# Designing a minibinder against a GCK domain-containing protein

This site poses a problem of mixed chemistry. Its helices present aliphatic and aromatic side chains interspersed with lysines, so a binder has to cover greasy surface while accommodating the charges beside it. The target is a GCK domain-containing protein from Lithospermum erythrorhizon, possibly a single domain of it, and the binder is a 78-residue minibinder.

Target sequence: MKTTVNFSVWNKLKLIAEDERERKIETKVAVFKFMRDGKCSEEFNEVHKCVTQFQHNDELRKSKCSDAYLALTKCCLTHKDYYWPILLKDKRASDDFFEQLVIKHKKEREQFLQDLKRN

Starting binder: MDFFDDDDFEFDNDEEVDLMVAAFDATDDIEDSDEKESAIESFLKSRGVSNASEIAKKITKRLSKIRKRLEKLMIDLL

Predicted structure:
Amino acid sequence: MKTTVNFSVWNKLKLIAEDERERKIETKVAVFKFMRDGKCSEEFNEVHKCVTQFQHNDELRKSKCSDAYLALTKCCLTHKDYYWPILLKDKRASDDFFEQLVIKHKKEREQFLQDLKRN
Amino acid sequence: MDFFDDDDFEFDNDEEVDLMVAAFDATDDIEDSDEKESAIESFLKSRGVSNASEIAKKITKRLSKIRKRLEKLMIDLL
């Protein structure tokens, strides 16, 4: 008699955790691309560079990167028609925008891979 | 002159955003939050804005929220 492992519960928990991790990665890629594709890409790059340099010290990061953040903020406000998803008072609308952006990127990637399909 | 209702100043239209950008630009060299809010109030008064003190407070709060969102966005991208 084989001992049956309870795959139903364990596999569901594992799949949920893996799906969550994959969605977080997809969201990061979508956000990164969104920020790099806009007119404030230089300002974004300066903040990203500064934050990466001071990633292990919250207090130092907030103080040393303040000027870079101010420059990015001004640029995003100047181009509000593009950057509205990160400028909104309500975080829910911002989350909805990036969720739809992730869905769009998934469709584009799947179509690209299908287009690359070999004979 | 009350171009902006206190309860309705949400920075959702071009006019409100343009005012916030102008106030932010005029106080760009000020790092201290309390000094920046006072400078924004003075800027708004010079533009004839009624309730300049309350609107300066709302602008400062909005800019702080944007900064916090950008900080979280950047940490999440690490």

All structures and effects on binding here come from computation, and none from experiment. Each step applies a few swaps to the incumbent, the best design so far, and is judged against it.

## Step 1: R62Y + L70Y

Binder Arg62, in helix 3, hydrogen bonds to the target's Leu87 backbone and touches its Lys89. Binder Leu70 rests against the target's Tyr69, Leu72 and Thr73.

Note on R62Y + L70Y: predicted binding goes down, and the starting design stays. Both tyrosines make hydrogen bonds, to the target's Leu87 backbone and Thr73 respectively, but the binder settles into a different position. The rings may be too bulky for the original fit, though neither is tested alone.

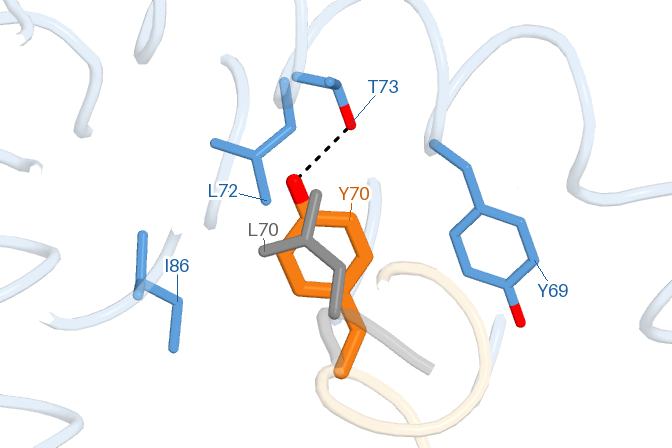
L70Y beside target Tyr69, Leu72, Thr73 and Ile86, with the old side chain gray, the new one orange and the target's residues blue. In every panel, a dashed line is a polar contact in that particular model; only those that persist from model to model count as bonds in the text.

## Step 2: M1D + D2S + E71R

Binder Met1 and Asp2 have no lasting contact with the target. Binder Glu71, in helix 3, lies against the target's Lys62 and Tyr69.

The M1D + D2S + E71R form is predicted to perform worse than the incumbent and is dropped. Arg71 keeps the same neighbors, while binder Arg67 loses its hydrogen bond to the target's Lys62 backbone. Placing a positive charge near that lysine may contribute.

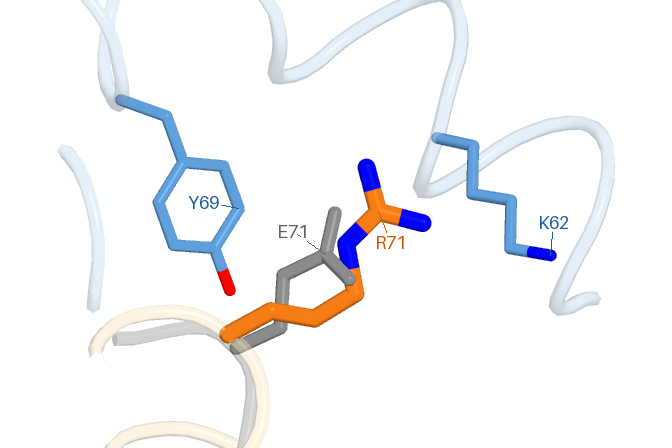
E71R with target Lys62 and Tyr69.

## Step 3: D2S + F24L + L78Q

Binder Asp2 is away from the interface. Binder Phe24, in helix 1, covers the target's Leu70, Thr73 and Lys74, and the terminal Leu78 meets the target's Val51 and Thr52.

The D2S + F24L + L78Q change increases the binder's modelled affinity, and this design becomes the incumbent. Leu24 still reaches the target's Leu70 and Lys74, Gln78 only grazes the surface, and binder Asp28 gains a salt bridge to the target's Lys74. A smaller side chain at 24 may seat helix 1 better, but the swaps share the credit.

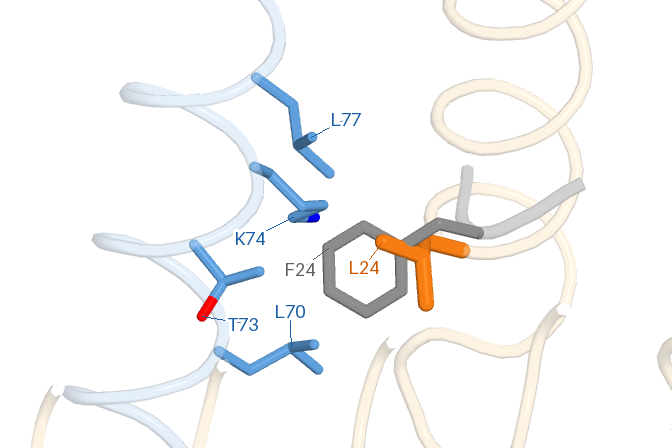
F24L among target Leu70, Thr73, Lys74 and Leu77.

## Step 4: R62L + M74W

Binder Arg62 now only brushes the target's Leu87 and Lys89. Binder Met74, in helix 3, occupies a pocket formed by the target's Phe44, Val47, His48, Val51 and Tyr69.

R62L + M74W leaves predicted binding about level, so the incumbent stays. Trp74 keeps most of the pocket contacts, trading the target's Tyr69 for Phe32, and Leu62 meets the target's Thr73, Leu77 and Leu87. The pocket appears to have room for a larger hydrophobic group.

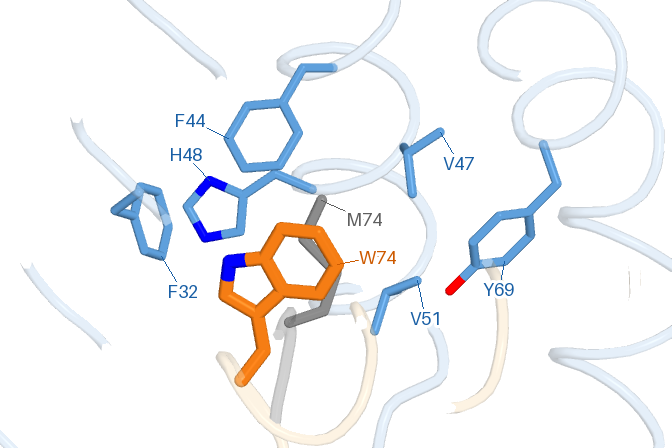
M74W with target Phe32, Phe44, Val47, His48, Val51 and Tyr69, the old binder overlaid on the new pose.

## Step 5: M74A + Q78N

Binder Met74 fills that pocket, while Gln78 skims the target's Val51, Thr52 and Gln55.

Note on M74A + Q78N: predicted binding falls sharply, and the pair is discarded. Ala74 reaches only the target's Val51. Asn78 hydrogen bonds to the target's His48 and Thr52, but this probably cannot repay the loss of buried hydrophobic surface.

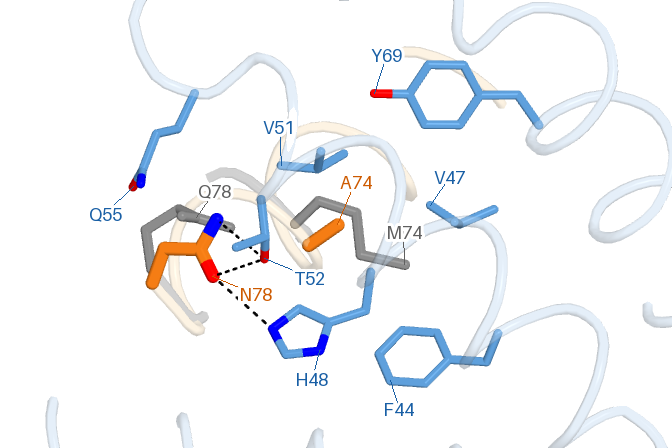
M74A + Q78N with target Phe44, Val47, His48, Val51, Thr52, Gln55 and Tyr69.

## Step 6: I66A + E71A

In helix 3 of the binder, Ile66 leans on the target's Leu87 and Glu71 on the target's Tyr69.

The I66A + E71A form is expected to perform far worse than the incumbent and is set aside. Ala71 still touches the tyrosine, but Ala66 hardly reaches the leucine. Lost hydrophobic contact at 66 is a plausible cause, although removing the charge at 71 may also matter.

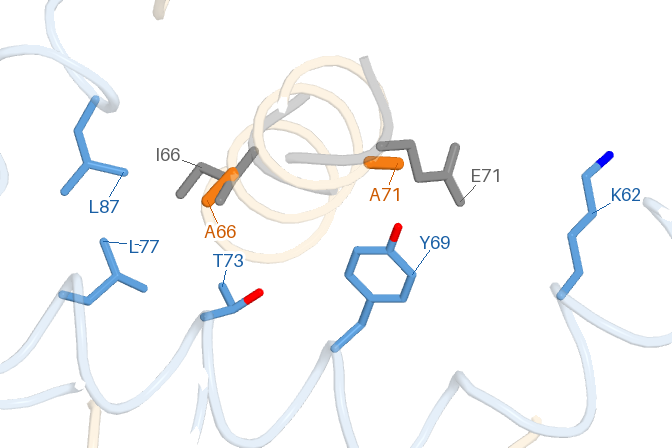
I66A + E71A with target Lys62, Tyr69, Thr73, Leu77 and Leu87.

## Step 7: R67V + D76G

Binder Arg67 hydrogen bonds to the target's Lys62 backbone and lies against its Tyr69. Binder Asp76, also in helix 3, grazes the target's Lys28.

The R67V + D76G change scarcely alters modelled affinity and is not kept. Val67 retains the tyrosine contact, and Gly76 stays near the lysine. The arginine's hydrogen bond therefore looks dispensable.

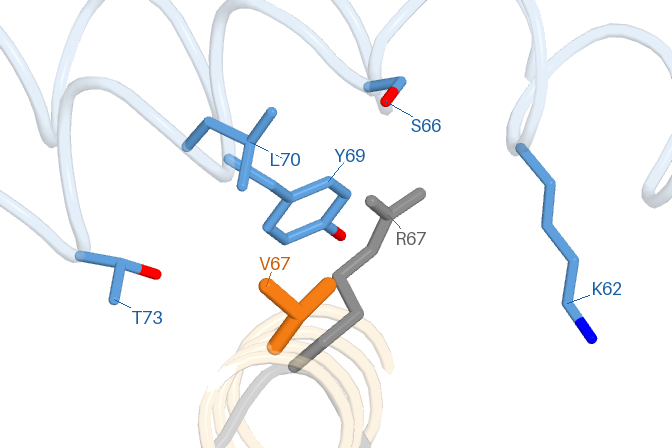
R67V with target Lys62, Ser66, Tyr69, Leu70 and Thr73.

## Step 8: V17A + D28K + E71R

Binder Val17, in helix 1, touches the target's Leu77 and Lys80. The binder's loop residue Asp28 pairs with the target's Lys74, and binder Glu71 touches the target's Tyr69.

V17A + D28K + E71R makes little difference to predicted binding, and the incumbent holds. Ala17 keeps only the lysine contact, Lys28 gives up the salt bridge, and Arg71 stays on the tyrosine. The bridge seems inessential, and arginine at 71 is not consistently harmful, which weakens the charge explanation for step 2.

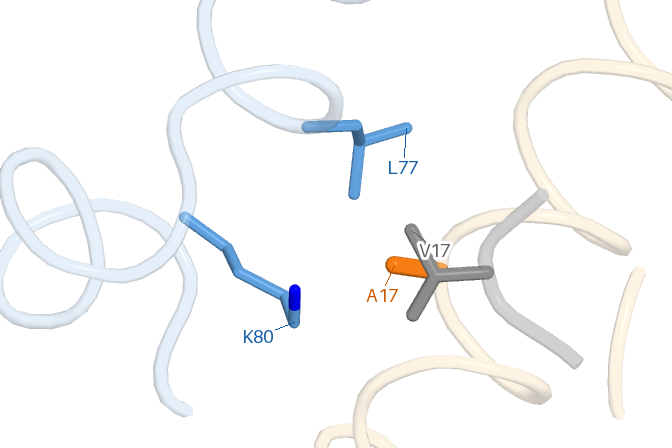
V17A with target Leu77 and Lys80.

## Step 9: R67S + L77D

Binder Arg67 contacts the target's Lys62 backbone and Tyr69. Binder Leu77, at the end of helix 3, nestles among the target's Lys28, Val31, Phe32 and Phe44.

Note on R67S + L77D: predicted binding goes down, so neither swap is carried forward. Ser67 still touches the tyrosine, but Asp77 loses its hold on the target and the binder moves. Since position 67 tolerates valine, the likelier cause is a carboxylate that prefers water to this largely greasy patch.

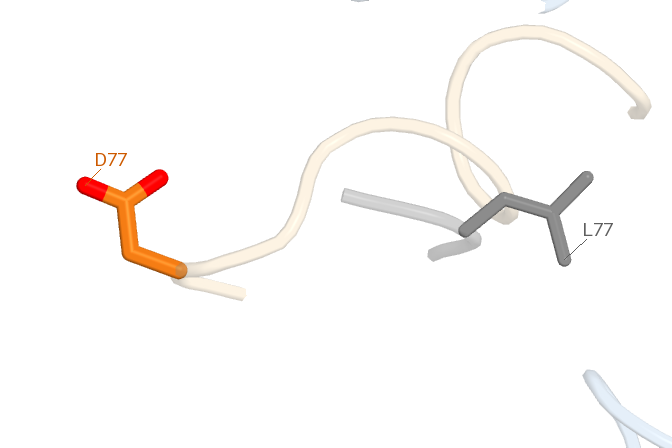
L77D, with the old binder overlaid on the new pose and no target residue near enough to draw.

## Step 10: L24R + R62Q + E71L

Binder Leu24 touches the target's Leu70 and Lys74. Binder Arg62 brushes the target's Leu87 and Lys89, and binder Glu71 meets its Tyr69.

The L24R + R62Q + E71L form is predicted to perform far worse than the incumbent and is rejected. It cannot be placed reliably on the target, so there are no contacts to interpret. Arginine at 24 could be unwelcome beside a leucine and a lysine, but that is conjecture.

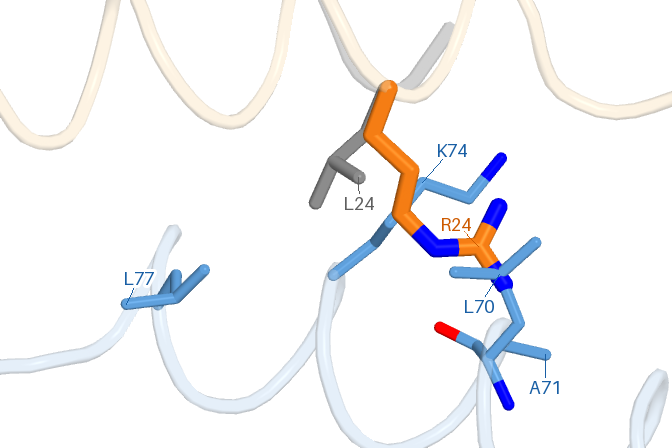
L24R with target Leu70, Ala71, Lys74 and Leu77, the variant overlaid on the earlier design's pose.

## Step 11: F11L + D25Q

The binder's loop residue Phe11 touches the target's Lys80, Trp84 and Leu87, and makes a backbone hydrogen bond to that lysine. Binder Asp25, in helix 1, forms a salt bridge with the target's Lys74.

The F11L + D25Q change leaves modelled affinity about the same, and the incumbent remains. Leu11 keeps the hydrogen bond and meets the target's Trp84, Leu87 and Leu88, while Gln25 simply rests against its former partner. Neither the ring nor the charge appears necessary.

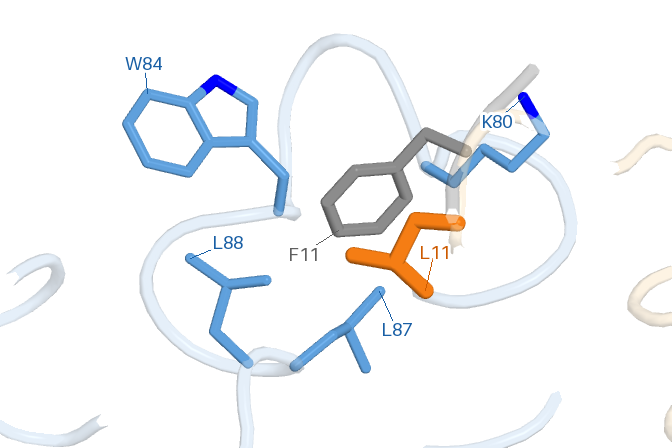
F11L with target Lys80, Trp84, Leu87 and Leu88.

## Step 12: D7N + R62Q + R69Q

All these binder residues touch the target lightly: Asp7 at its Lys89, Arg62 at its Leu87 and Lys89, and Arg69 at its Pro85, Ile86, Leu88 and Ser94.

D7N + R62Q + R69Q greatly impairs predicted binding and is dropped. Asn7 drifts off the target, the glutamines graze only its Leu87 and Ile86, and the binder repositions. Glutamine may lack the reach of arginine, but such faint original contacts do not explain so large a loss.

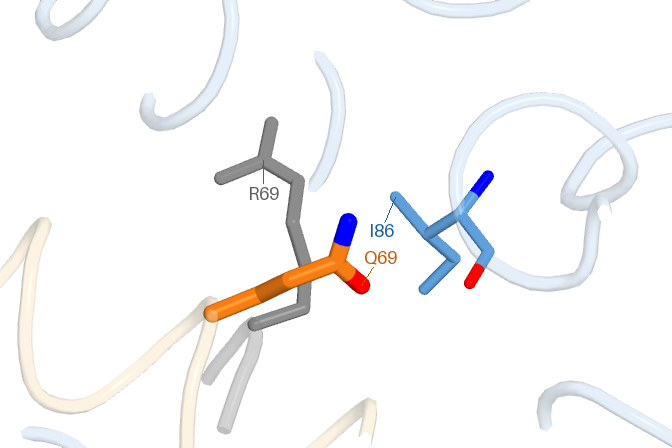
R69Q with target Ile86, the old binder overlaid on the new pose.

## Step 13: L24Q + R62K + M74K

Binder Leu24 lies against the target's Leu70 and Lys74, binder Arg62 skims its Leu87 and Lys89, and binder Met74 sits in the pocket beside its Phe44.

Note on L24Q + R62K + M74K: predicted binding drops steeply, and the incumbent stays. No dependable bound arrangement emerges. Burying a lysine in the mostly hydrophobic pocket is likely costly, and a polar residue at 24 may add to the penalty.

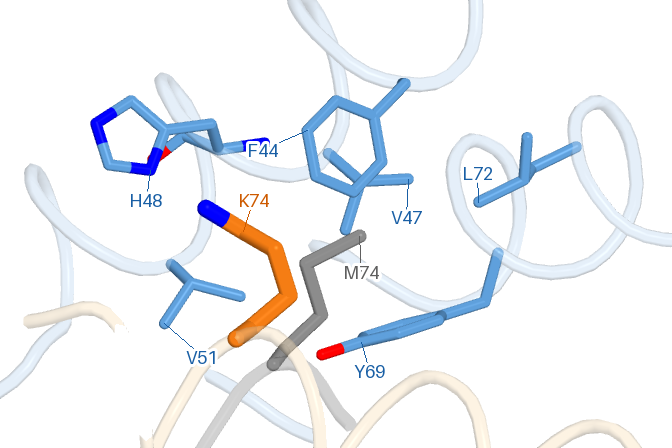
M74K with target Phe44, Val47, His48, Val51, Tyr69 and Leu72.

## Step 14: F11D + R67F + Q78S

Binder Phe11 covers the target's Lys80, Trp84 and Leu87. Binder Arg67 contacts the target's Lys62 backbone and Tyr69, and binder Gln78 skims its Val51, Thr52 and Gln55.

The F11D + R67F + Q78S form is expected to perform worse than the incumbent and is not adopted. Phe67 meets the target's Tyr69 and Leu70, Ser78 stays peripheral, and Asp11 only grazes the target's Leu88. Given that leucine is tolerated at 11, lost hydrophobic cover there is a reasonable suspect.

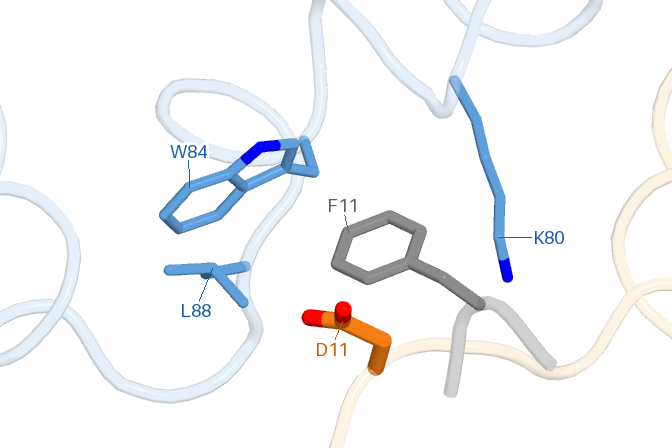
F11D with target Lys80, Trp84 and Leu88, the old binder overlaid on the new pose.

## Step 15: N13P + A22G

Binder Asn13 and Ala22 both lie in helix 1, and neither keeps any contact with the target.

The N13P + A22G change increases modelled affinity, and this design becomes the incumbent. Pro13 just brushes the target's Lys80, and Gly22 touches nothing on the target. Elsewhere, binder Met1 gains the target's Leu88 and binder Phe3 its Leu77 and Leu87, while binder Phe11 leaves the target's Lys80 and Leu87. The effect looks indirect, perhaps because proline near the start of the helix redirects the preceding loop.

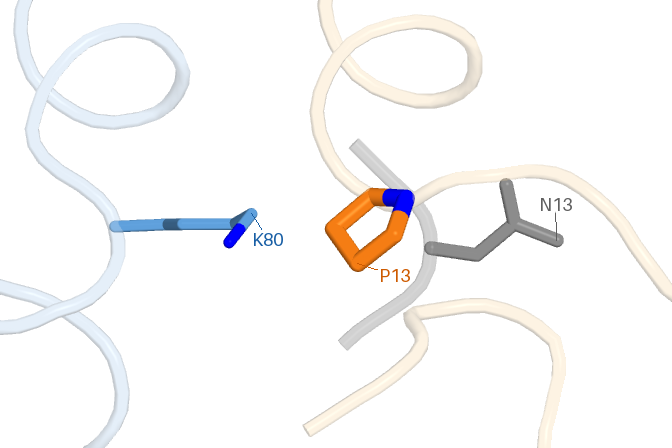
N13P with target Lys80.

## Step 16: F3W + L63Y + M74N

Binder Phe3 touches the target's Leu77, Lys80 and Leu87. Binder Leu63, in helix 3, grazes the target's Leu77, and binder Met74 fills its usual pocket.

F3W + L63Y + M74N severely impairs predicted binding and is discarded. Trp3 keeps only the target's Leu77, and Tyr63 gains its Leu70 and Thr73. Asn74, like alanine earlier, reaches only the target's Val51, so an underfilled pocket is probably much of the reason.

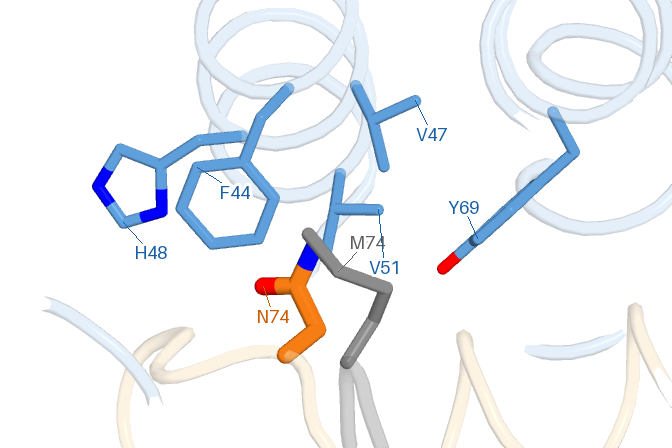
M74N with target Phe44, Val47, His48, Val51 and Tyr69.

## The resulting design

The best design comes from step 15 and carries D2S + N13P + A22G + F24L + L78Q. It is predicted to bind far better than the start, with a confidently modelled interface.

Final binder: MSFFDDDDFEFDPDEEVDLMVGALDATDDIEDSDEKESAIESFLKSRGVSNASEIAKKITKRLSKIRKRLEKLMIDLQ

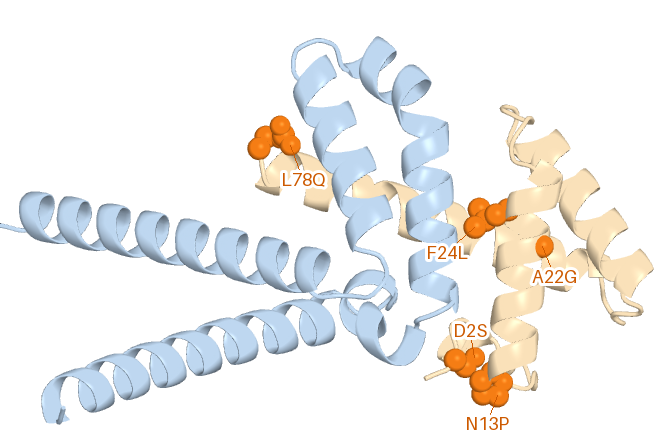
The whole final complex, with the target pale blue, the binder pale orange and side chains that differ from the start as orange spheres.

## What this target wants

The predictions favor a hydrophobic face on binder helix 3. Position 74 needs a large, mainly nonpolar side chain, methionine or tryptophan, in the pocket around the target's Phe44, Val47 and Val51. Every variant with alanine, asparagine or lysine there fares far worse. Binder Leu77 covers the target's Val31 and Phe32, binder Leu70 its Tyr69 and Leu72, and binder Ile66 its Leu87. Binder Leu73, never swapped, adds contact with the target's Val31 and Ile86.

Along helix 1, the predictions favor leucine at 24, against the target's Thr73 and Lys74. The preceding loop appears to need a hydrophobic residue near the target's Leu87, a role that passes from Phe11 to Phe3 once Pro13 and Gly22 are present. Binder Arg62 and Arg69 end up hydrogen bonding to the target's backbone around Leu88 and are reasonable to keep, whereas the salt bridges to its Lys74 and the binder Arg67 hydrogen bond look expendable.

The main things to avoid are shrinking the hydrophobic anchors and putting polar or charged groups at binder positions 24, 74 and 77. Because the swaps come in groups, each single-position preference remains an inference.